# Antibody Fv mutants against a Sphingomonadaceae phage protein

Target, a phage protein from Sphingomonadaceae: MKFTIGRFDAATKTVPVTFEADGKMHTRDVNAVLTESGKHDRAATEARVNEVAAGVAHKFALGLLGNSVGEEQA

Starting Fv, numbered sequentially along each chain: VH: EVKLVESGGGLVQPGGSLTLSCATSGFTFRAHDMYWVRQTPEKRLEWVAYINVVNNRAYYSDAVKGRFTISRDNAKNTLFLQMSRLKSEDTAVYYCARDYSYILDYWGQGTSVTVSS VL: DVVMTQTPLSLPVSLGDQASISCRSSQSLVENDGDNTLHWYLQKPGQSPKLLIYKASNRASGVPDRFSGSGSGTDFTLKISRVEAEDLGVYFCSQDWDEPGITFGGGTKLEIK

The predicted pose of the binder on its target:
Amino acid sequence: MKFTIGRFDAATKTVPVTFEADGKMHTRDVNAVLTESGKHDRAATEARVNEVAAGVAHKFALGLLGNSVGEEQA
Amino acid sequence: EVKLVESGGGLVQPGGSLTLSCATSGFTFRAHDMYWVRQTPEKRLEWVAYINVVNNRAYYSDAVKGRFTISRDNAKNTLFLQMSRLKSEDTAVYYCARDYSYILDYWGQGTSVTVSS
Amino acid sequence: DVVMTQTPLSLPVSLGDQASISCRSSQSLVENDGDNTLHWYLQKPGQSPKLLIYKASNRASGVPDRFSGSGSGTDFTLKISRVEAEDLGVYFCSQDWDEPGITFGGGTKLEIK
Repeated sequence: MKFTIGRFDAATKTVPVTFEADGKMHTRDVNAVLTESGKHDRAATEARVNEVAAGVAHKFALGLLGNSVGEEQA
Repeated sequence: EVKLVESGGGLVQPGGSLTLSCATSGFTFRAHDMYWVRQTPEKRLEWVAYINVVNNRAYYSDAVKGRFTISRDNAKNTLFLQMSRLKSEDTAVYYCARDYSYILDYWGQGTSVTVSS
Repeated sequence: DVVMTQTPLSLPVSLGDQASISCRSSQSLVENDGDNTLHWYLQKPGQSPKLLIYKASNRASGVPDRFSGSGSGTDFTLKISRVEAEDLGVYFCSQDWDEPGITFGGGTKLEIK
């Protein structure tokens, strides 16, 4: 499972994430983790995204989620 | 190979409008956040606009807020920058860039915009 | 807002010299995990910028090991151990602490004496 985390959206307090595996992809918002001062915590948010990735991978395997990747992947 | 090609630049009078395009290939365009970044005649780099992959949410630098609109067409793998009410300060080479893990890992060759009376 | 100050503005060198470029931020760029939100780009003559160093010290793919980045917090340095002709151009540091905004340093032109 590969994921790409985009930039923090202060209005929604989320990060956009693209999940990719085996020719499938899924894009969604994931709730960001903030520091005590309200600053986006990139490392903690990445850890949360990694936890979400396990659920996405399971749904890919069940055929419940994911669109075909249309372009060459990096 | 990843490719980003900007077009649509030119000479324009103050108060005018111009739309830039960035044609992309070699990667899954709809999976990536994108930036416009400009380089002034003094060679300073300035971010201009950002668009994410979810709901095409857009953010702008203070210098361009309310005048510029970033958009994307995922079916055509193309990023756009619609510029209006152009000022001499908007004179620059405009780059599109792919955002990946908090870095701009690929940049196009740029398209030149000159705002002059 | 985070202010990025890059010195020197111009760095004349002879081929084979060591070069050192400084980037200073008005605030710490260290995140909770110890990484720094500081990156370096090289713009060769007639080209667009290309990523050189990310997170202060990590070389991008294909970047020779004569380039090294160091520093943490507010003070960052890019070093070139032996300048080659292909290294000439303008070097920019950048920060993205308050994303999605990106602030670039003013640039350092590495040029032949």

All structures and outcomes described here were predicted by computation, and none was measured in an experiment.

## The heavy-chain loops and CDR-L3

Heavy Y102Q, in CDR-H3, scored about level with the starting design, which remained the current lead. The tyrosine had rested against target R7 and R42 and made a backbone hydrogen bond to R7. Glutamine kept both interactions with R7 and traded the R42 contact for a hydrogen bond to the backbone of target G6. The aromatic ring therefore seemed dispensable when a polar side chain could make a contact of its own.

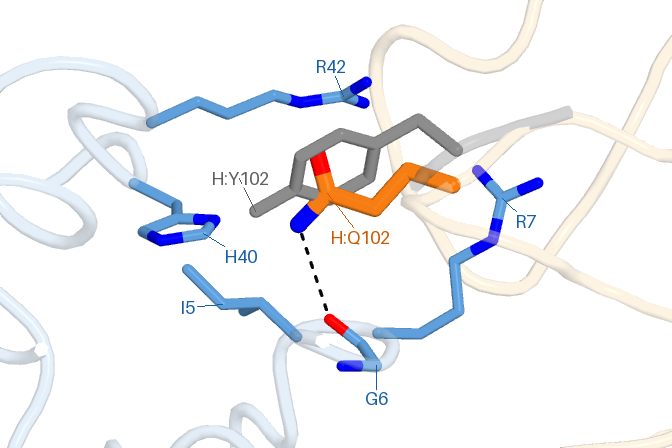
Heavy Y102Q beside target G6, R7 and R42, with the old side chain in gray, the new one in orange and target residues in blue. The close-ups each come from a single predicted structure, whose polar contacts are dashed; the description keeps to bonds found in a majority of the models.

Heavy G26R, in CDR-H1, was predicted to be harmless but no improvement, and was not kept. Neither glycine nor arginine made steady contact with the target, so the added charge apparently found no partner.

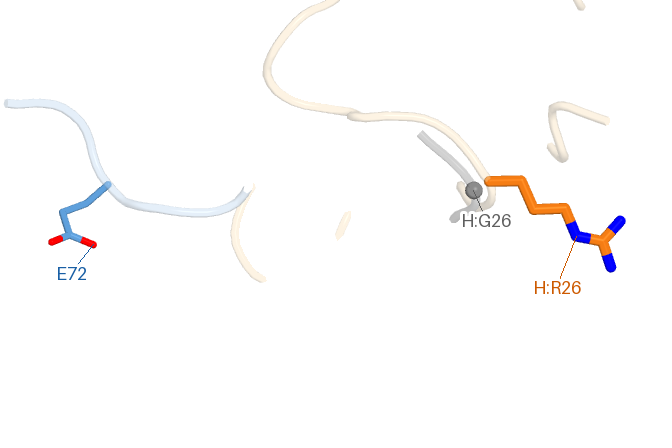
Heavy G26R, shown with target E72.

Light E99D, in CDR-L3, was predicted to boost binding, and this mutant became the current lead. Like glutamate, aspartate lay against target R7 and F8 and formed salt bridges with R7 and R42. Its hydrogen bond went to the backbone of target F8 instead of to H40, and heavy Y35 gained packing against R7. The shorter, less flexible acid may have seated the same charge more snugly between the arginines.

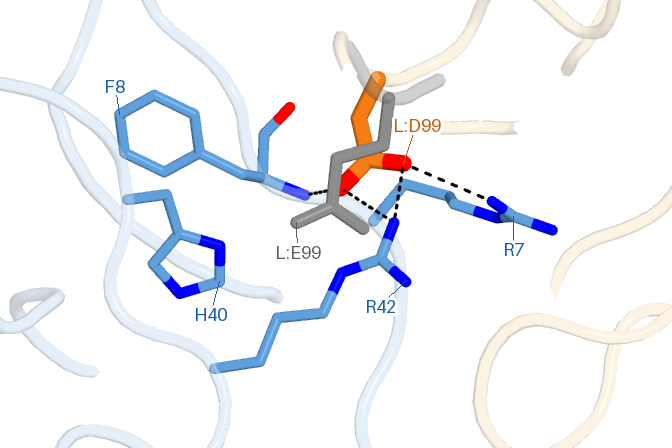
Light E99D among target R7, F8, H40 and R42.

With heavy Y100T, in CDR-H3, the modelled interface was essentially unchanged, and the current lead stood. Threonine only grazed target T4, on which the tyrosine had rested. However, heavy S101 gained a main-chain hydrogen bond with target I5, and heavy Y102 settled against I5 as well, which plausibly offset the loss.

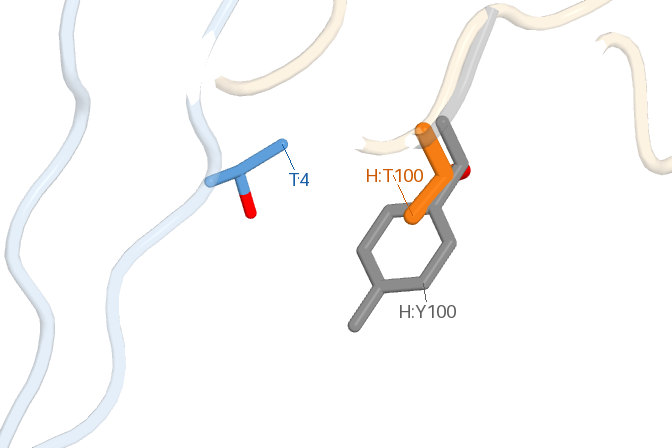
Heavy Y100T next to target T4.

## CDR-L1 and the neighbouring heavy-chain loops

Heavy A31D + heavy Y102F + light E31Y scored far below the current lead and was discarded. The mutant could not be placed reliably on the target, so its contacts were unknown. Previously, heavy A31 in CDR-H1 had sat against target T18, heavy Y102 had contacted R7 and R42, and light E31 in CDR-L1 had formed salt bridges with K39 and R42. Losing those salt bridges or forcing a charge against T18 could each have been costly, but no mutation was isolated.

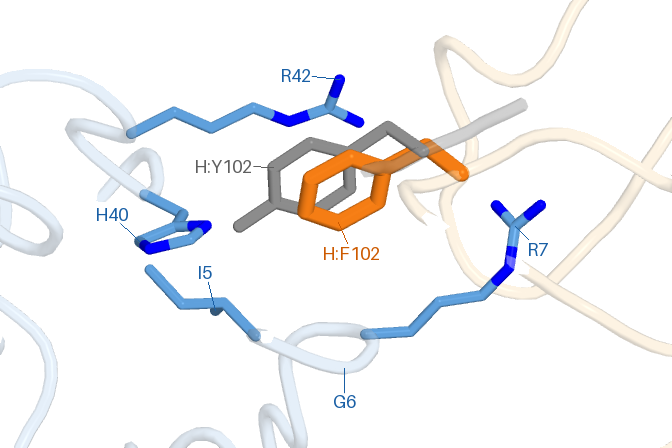
Heavy Y102F, shown with target G6, R7 and R42.

The CDR-L1 mutant light T37Y was predicted to bind much more weakly and was also dropped. Threonine had only brushed target R42, whereas tyrosine pressed against it. Light E31 and W97 gained hydrogen bonds involving R42, but light D96 lost its salt bridge to that arginine and heavy Y102 lost its backbone hydrogen bond to R7. Light E31 also came close to the like charge of target D41. The bulky ring seemed to have disturbed a polar network worth more than the added packing.

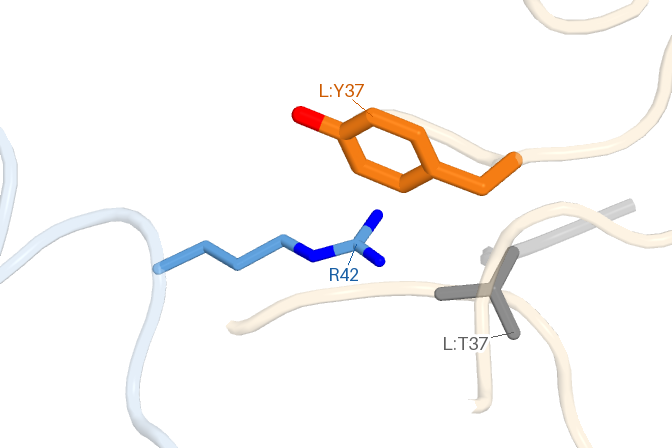
Light T37Y beside target R42.

## CDR-H2 and the residues around target R7

The modelled interface deteriorated sharply with heavy N52V + heavy R57E + heavy D99Y, and the current lead was retained. No dependable binding geometry emerged. In the current lead, CDR-H2 had placed heavy N52 against target P16 and paired heavy R57 with target D9 and D29, while heavy D99 in CDR-H3 formed a salt bridge with R7. The mutant reversed a charge facing acidic residues and removed another facing an arginine. Both were plausible causes, although their shares could not be separated.

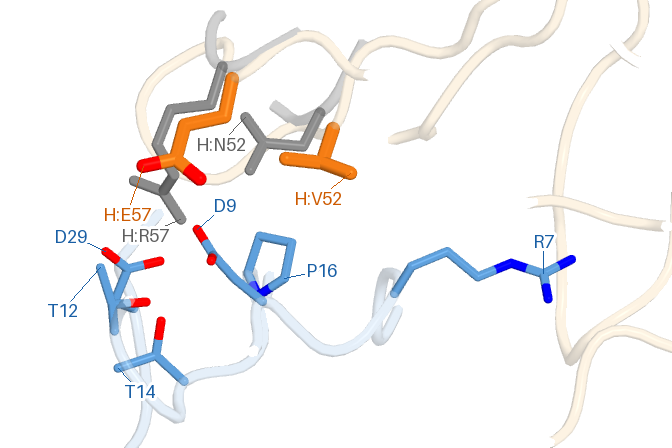
Heavy R57E and heavy N52V, laid onto the earlier design's pose, with target D9, P16 and D29.

Heavy V53E, in CDR-H2, was predicted to be very harmful and was rejected. Valine had lain against target T27. Glutamate instead contacted target P16 and hydrogen-bonded to T18, including its backbone, while heavy V54 took up contact with T27. The new hydrogen bonds may not have repaid the cost of stripping water from a carboxylate on a strand surface with no positive partner.

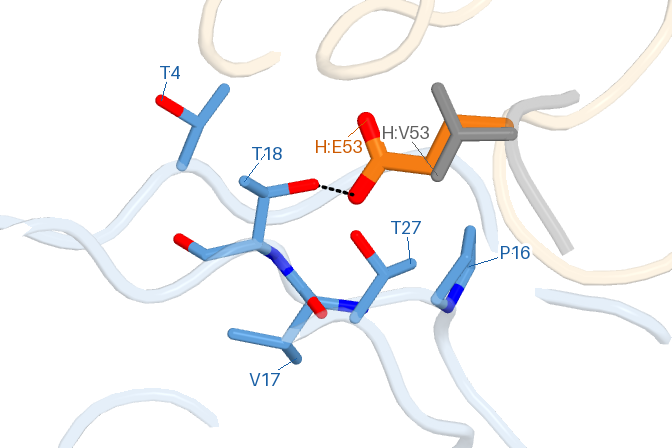
Heavy V53E near target P16, T18 and T27.

Heavy D33A, in CDR-H1, was predicted to diminish binding greatly and was not adopted. Aspartate had hydrogen-bonded to the backbone of target R7, whereas alanine made no lasting contact. Heavy N52 picked up a bond to that backbone, but heavy V53 shifted from target T27 to P16, heavy V54 left R28, and light E31 lost its salt bridge with R42. Such scattered changes suggested that the aspartate helped position the surrounding loops, beyond making its own hydrogen bond.

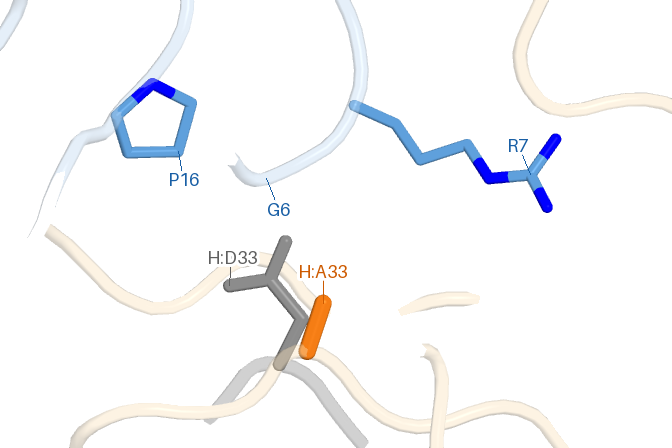
Heavy D33A, shown with target G6, R7 and P16.

Heavy D33T + heavy S101F + light D96W scored far below the current lead and was set aside. Heavy T33 preserved the hydrogen bond to the target R7 backbone. In CDR-H3, heavy F101 turned a marginal contact with target I5 into packing against I5 and E46, and added a backbone hydrogen bond to R42. In CDR-L3, light W96 lay against R42 but lacked the aspartate's salt bridges to R7 and R42. Heavy R30 and A31 also lost their hydrogen bonds to target S68 and T18. Aromatic packing seemed a poor exchange for charge pairing, though no single mutation could be blamed.

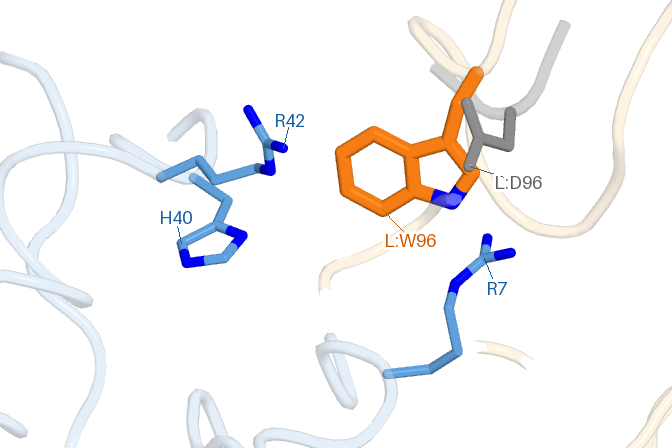
Light D96W, shown with target R7, H40 and R42.

## The rim of the interface

Heavy H32Y + heavy I103V + light D33N was predicted to bind more tightly, and all three mutations were carried forward in the current lead. Heavy Y32 in CDR-H1 just reached target K2, where histidine had made no steady contact. Heavy V103 in CDR-H3 skimmed R7, as isoleucine had. Light N33 in CDR-L1 kept the aspartate's contact with target A43, while light N32 lost its hydrogen bond to D41. Removing a negative charge in the vicinity of D41 may have helped, but the contacts did not explain the gain or single out a mutation.

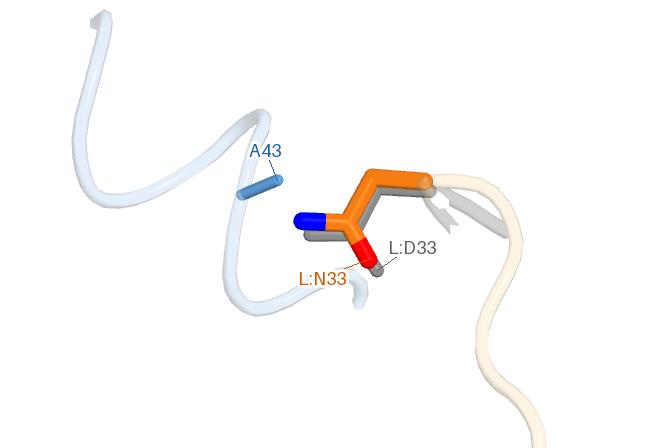
Light D33N against target A43.

Heavy N52S, in CDR-H2, left predicted binding about the same and was not retained. Serine made only glancing contact with target P16, against which asparagine had packed. That contact apparently contributed little, at least when another small polar residue took the position.

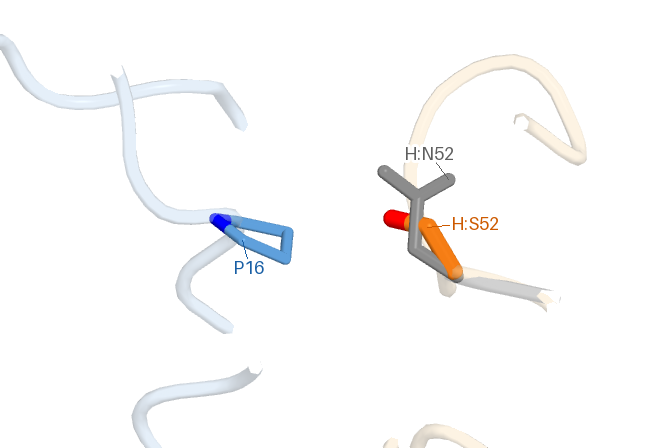
Heavy N52S beside target P16.

## CDR-H1 and the third loops of both chains

Heavy T28M + heavy Y102I + light P100N was predicted to diminish binding severely, so the current lead stayed in place. Heavy M28 in CDR-H1 packed against target E20 and M25, which threonine had only grazed, and heavy I102 kept the tyrosine's contacts with R7 and R42. Light N100 in CDR-L3, however, lost the proline's contact with R7. Light D99 stopped packing against R7 too, and heavy Y50 and R30 lost hydrogen bonds to the backbones of target R7 and S68, respectively. Removing the rigid proline may have loosened the pocket around R7, but it was not tested alone.

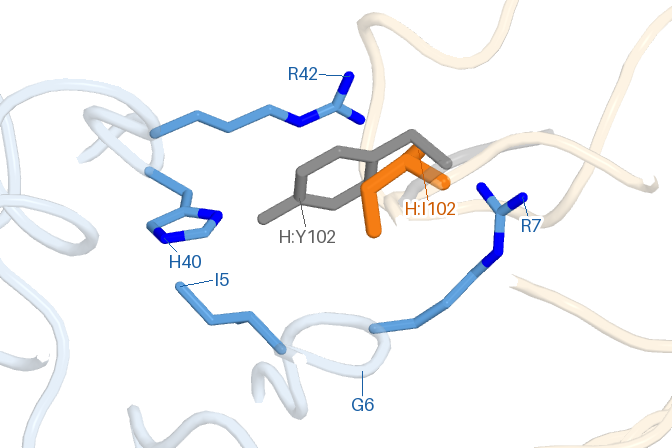
Heavy Y102I, shown with target G6, R7 and R42.

Heavy D99S, in CDR-H3, scored far below the current lead and was rejected. Aspartate had formed a salt bridge with target R7, while serine had no stable contact, and heavy Y35 also lost its packing against R7. New hydrogen bonds from heavy R30 to the target E72 backbone and from light N32 to D41 did not compensate. This single mutation implied that the enclosed arginine needed a negative charge here, consistent with the earlier mutant containing heavy D99Y.

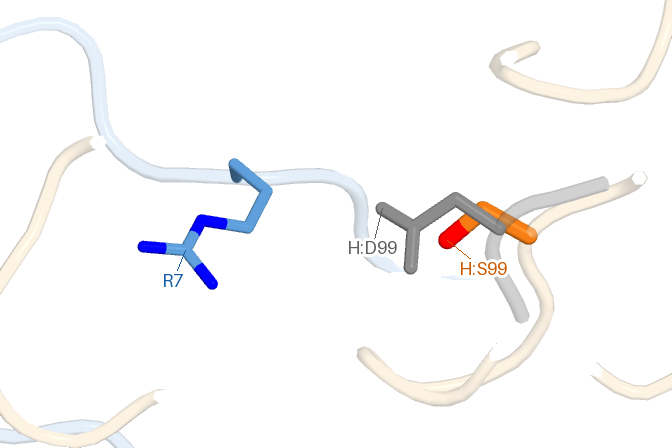
Heavy D99S facing target R7.

The modelled interface improved with heavy A31G, in CDR-H1, which joined the current lead. Glycine kept the backbone hydrogen bond to target T18 while giving up alanine's packing there, and heavy T28 gained packing against M25. Removing the methyl group may have let the loop settle closer to the target. Heavy D33 lost its hydrogen bond to the R7 backbone, so that bond alone was unlikely to explain the penalty for heavy D33A.

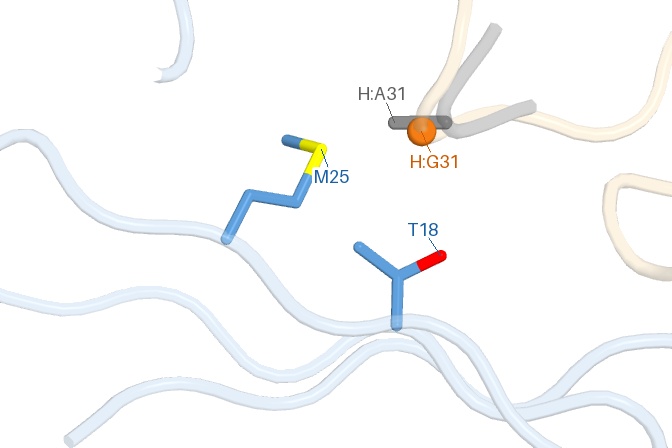
Heavy A31G near target T18 and M25.

Heavy G31P + heavy D99F + light D96E was predicted to bind far more weakly and was discarded. Heavy P31 contacted target T4, T18 and M25 but lacked glycine's backbone hydrogen bond, as expected of a residue with no amide hydrogen. Heavy F99 lay against target G6 and R7 in place of the salt bridge. Light E96 still paired with R42 and made a backbone hydrogen bond to R7, but lost its salt bridge to R7. The reduced charge pairing around R7 echoed heavy D99S, although the individual effects remained unresolved.

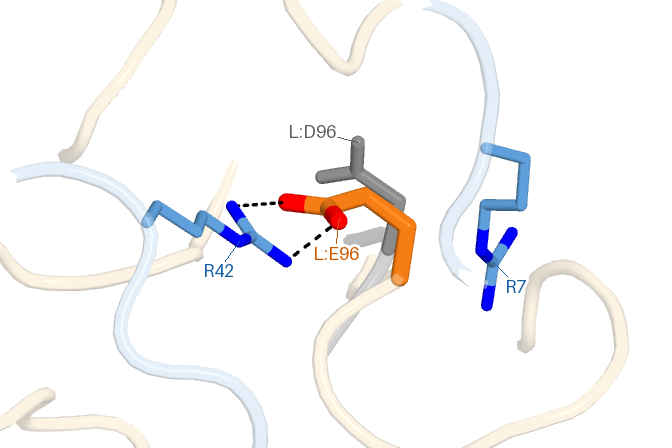
Light D96E, shown with target R7 and R42.

## The overall design and the target's preferences

The best design combined heavy A31G + heavy H32Y + heavy I103V + light D33N + light E99D. It scored far above the starting design, and its interface was predicted with confidence.

Final sequence: VH: EVKLVESGGGLVQPGGSLTLSCATSGFTFRGYDMYWVRQTPEKRLEWVAYINVVNNRAYYSDAVKGRFTISRDNAKNTLFLQMSRLKSEDTAVYYCARDYSYVLDYWGQGTSVTVSS VL: DVVMTQTPLSLPVSLGDQASISCRSSQSLVENNGDNTLHWYLQKPGQSPKLLIYKASNRASGVPDRFSGSGSGTDFTLKISRVEAEDLGVYFCSQDWDDPGITFGGGTKLEIK

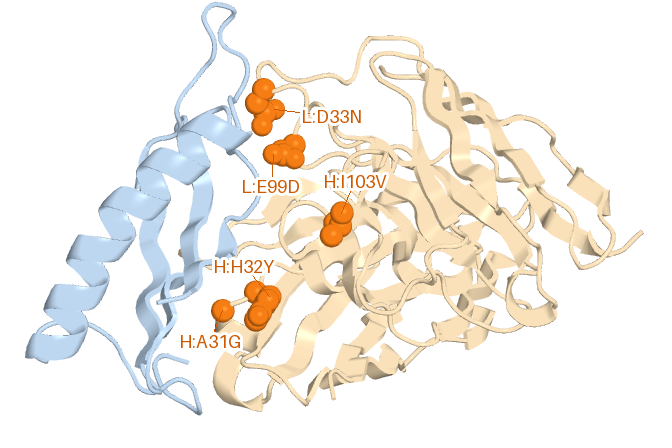
The final complex, with the target in pale blue, the binder in pale orange and side chains that differ from the start as orange spheres.

Above all, the predictions favored acidic side chains around target R7 and R42. Heavy D99 paired with R7, and light D96 and D99 paired with both arginines, with aspartate preferred to glutamate at light 99. Heavy Y35, heavy Y50, heavy Y102 and light P100 completed the enclosure of R7. Light E31 met target K39 and heavy R57 met D9 and D29, though these charge pairs were altered only in combined mutants.

Along the target's strands, the predictions favored compact, uncharged residues: glycine at heavy 31, bonded through its backbone to T18, and valine at heavy 53 against T27. Aspartate was preferred to alanine at heavy 33. There was latitude for serine at heavy 52, threonine at heavy 100 and glutamine at heavy 102.

The changes to avoid were removing the acid at heavy 99 or heavy 33, introducing one at heavy 53, and crowding target R42 with a large ring at light 37. Added packing did not rescue predicted binding in any mutant that gave up a salt bridge to R7.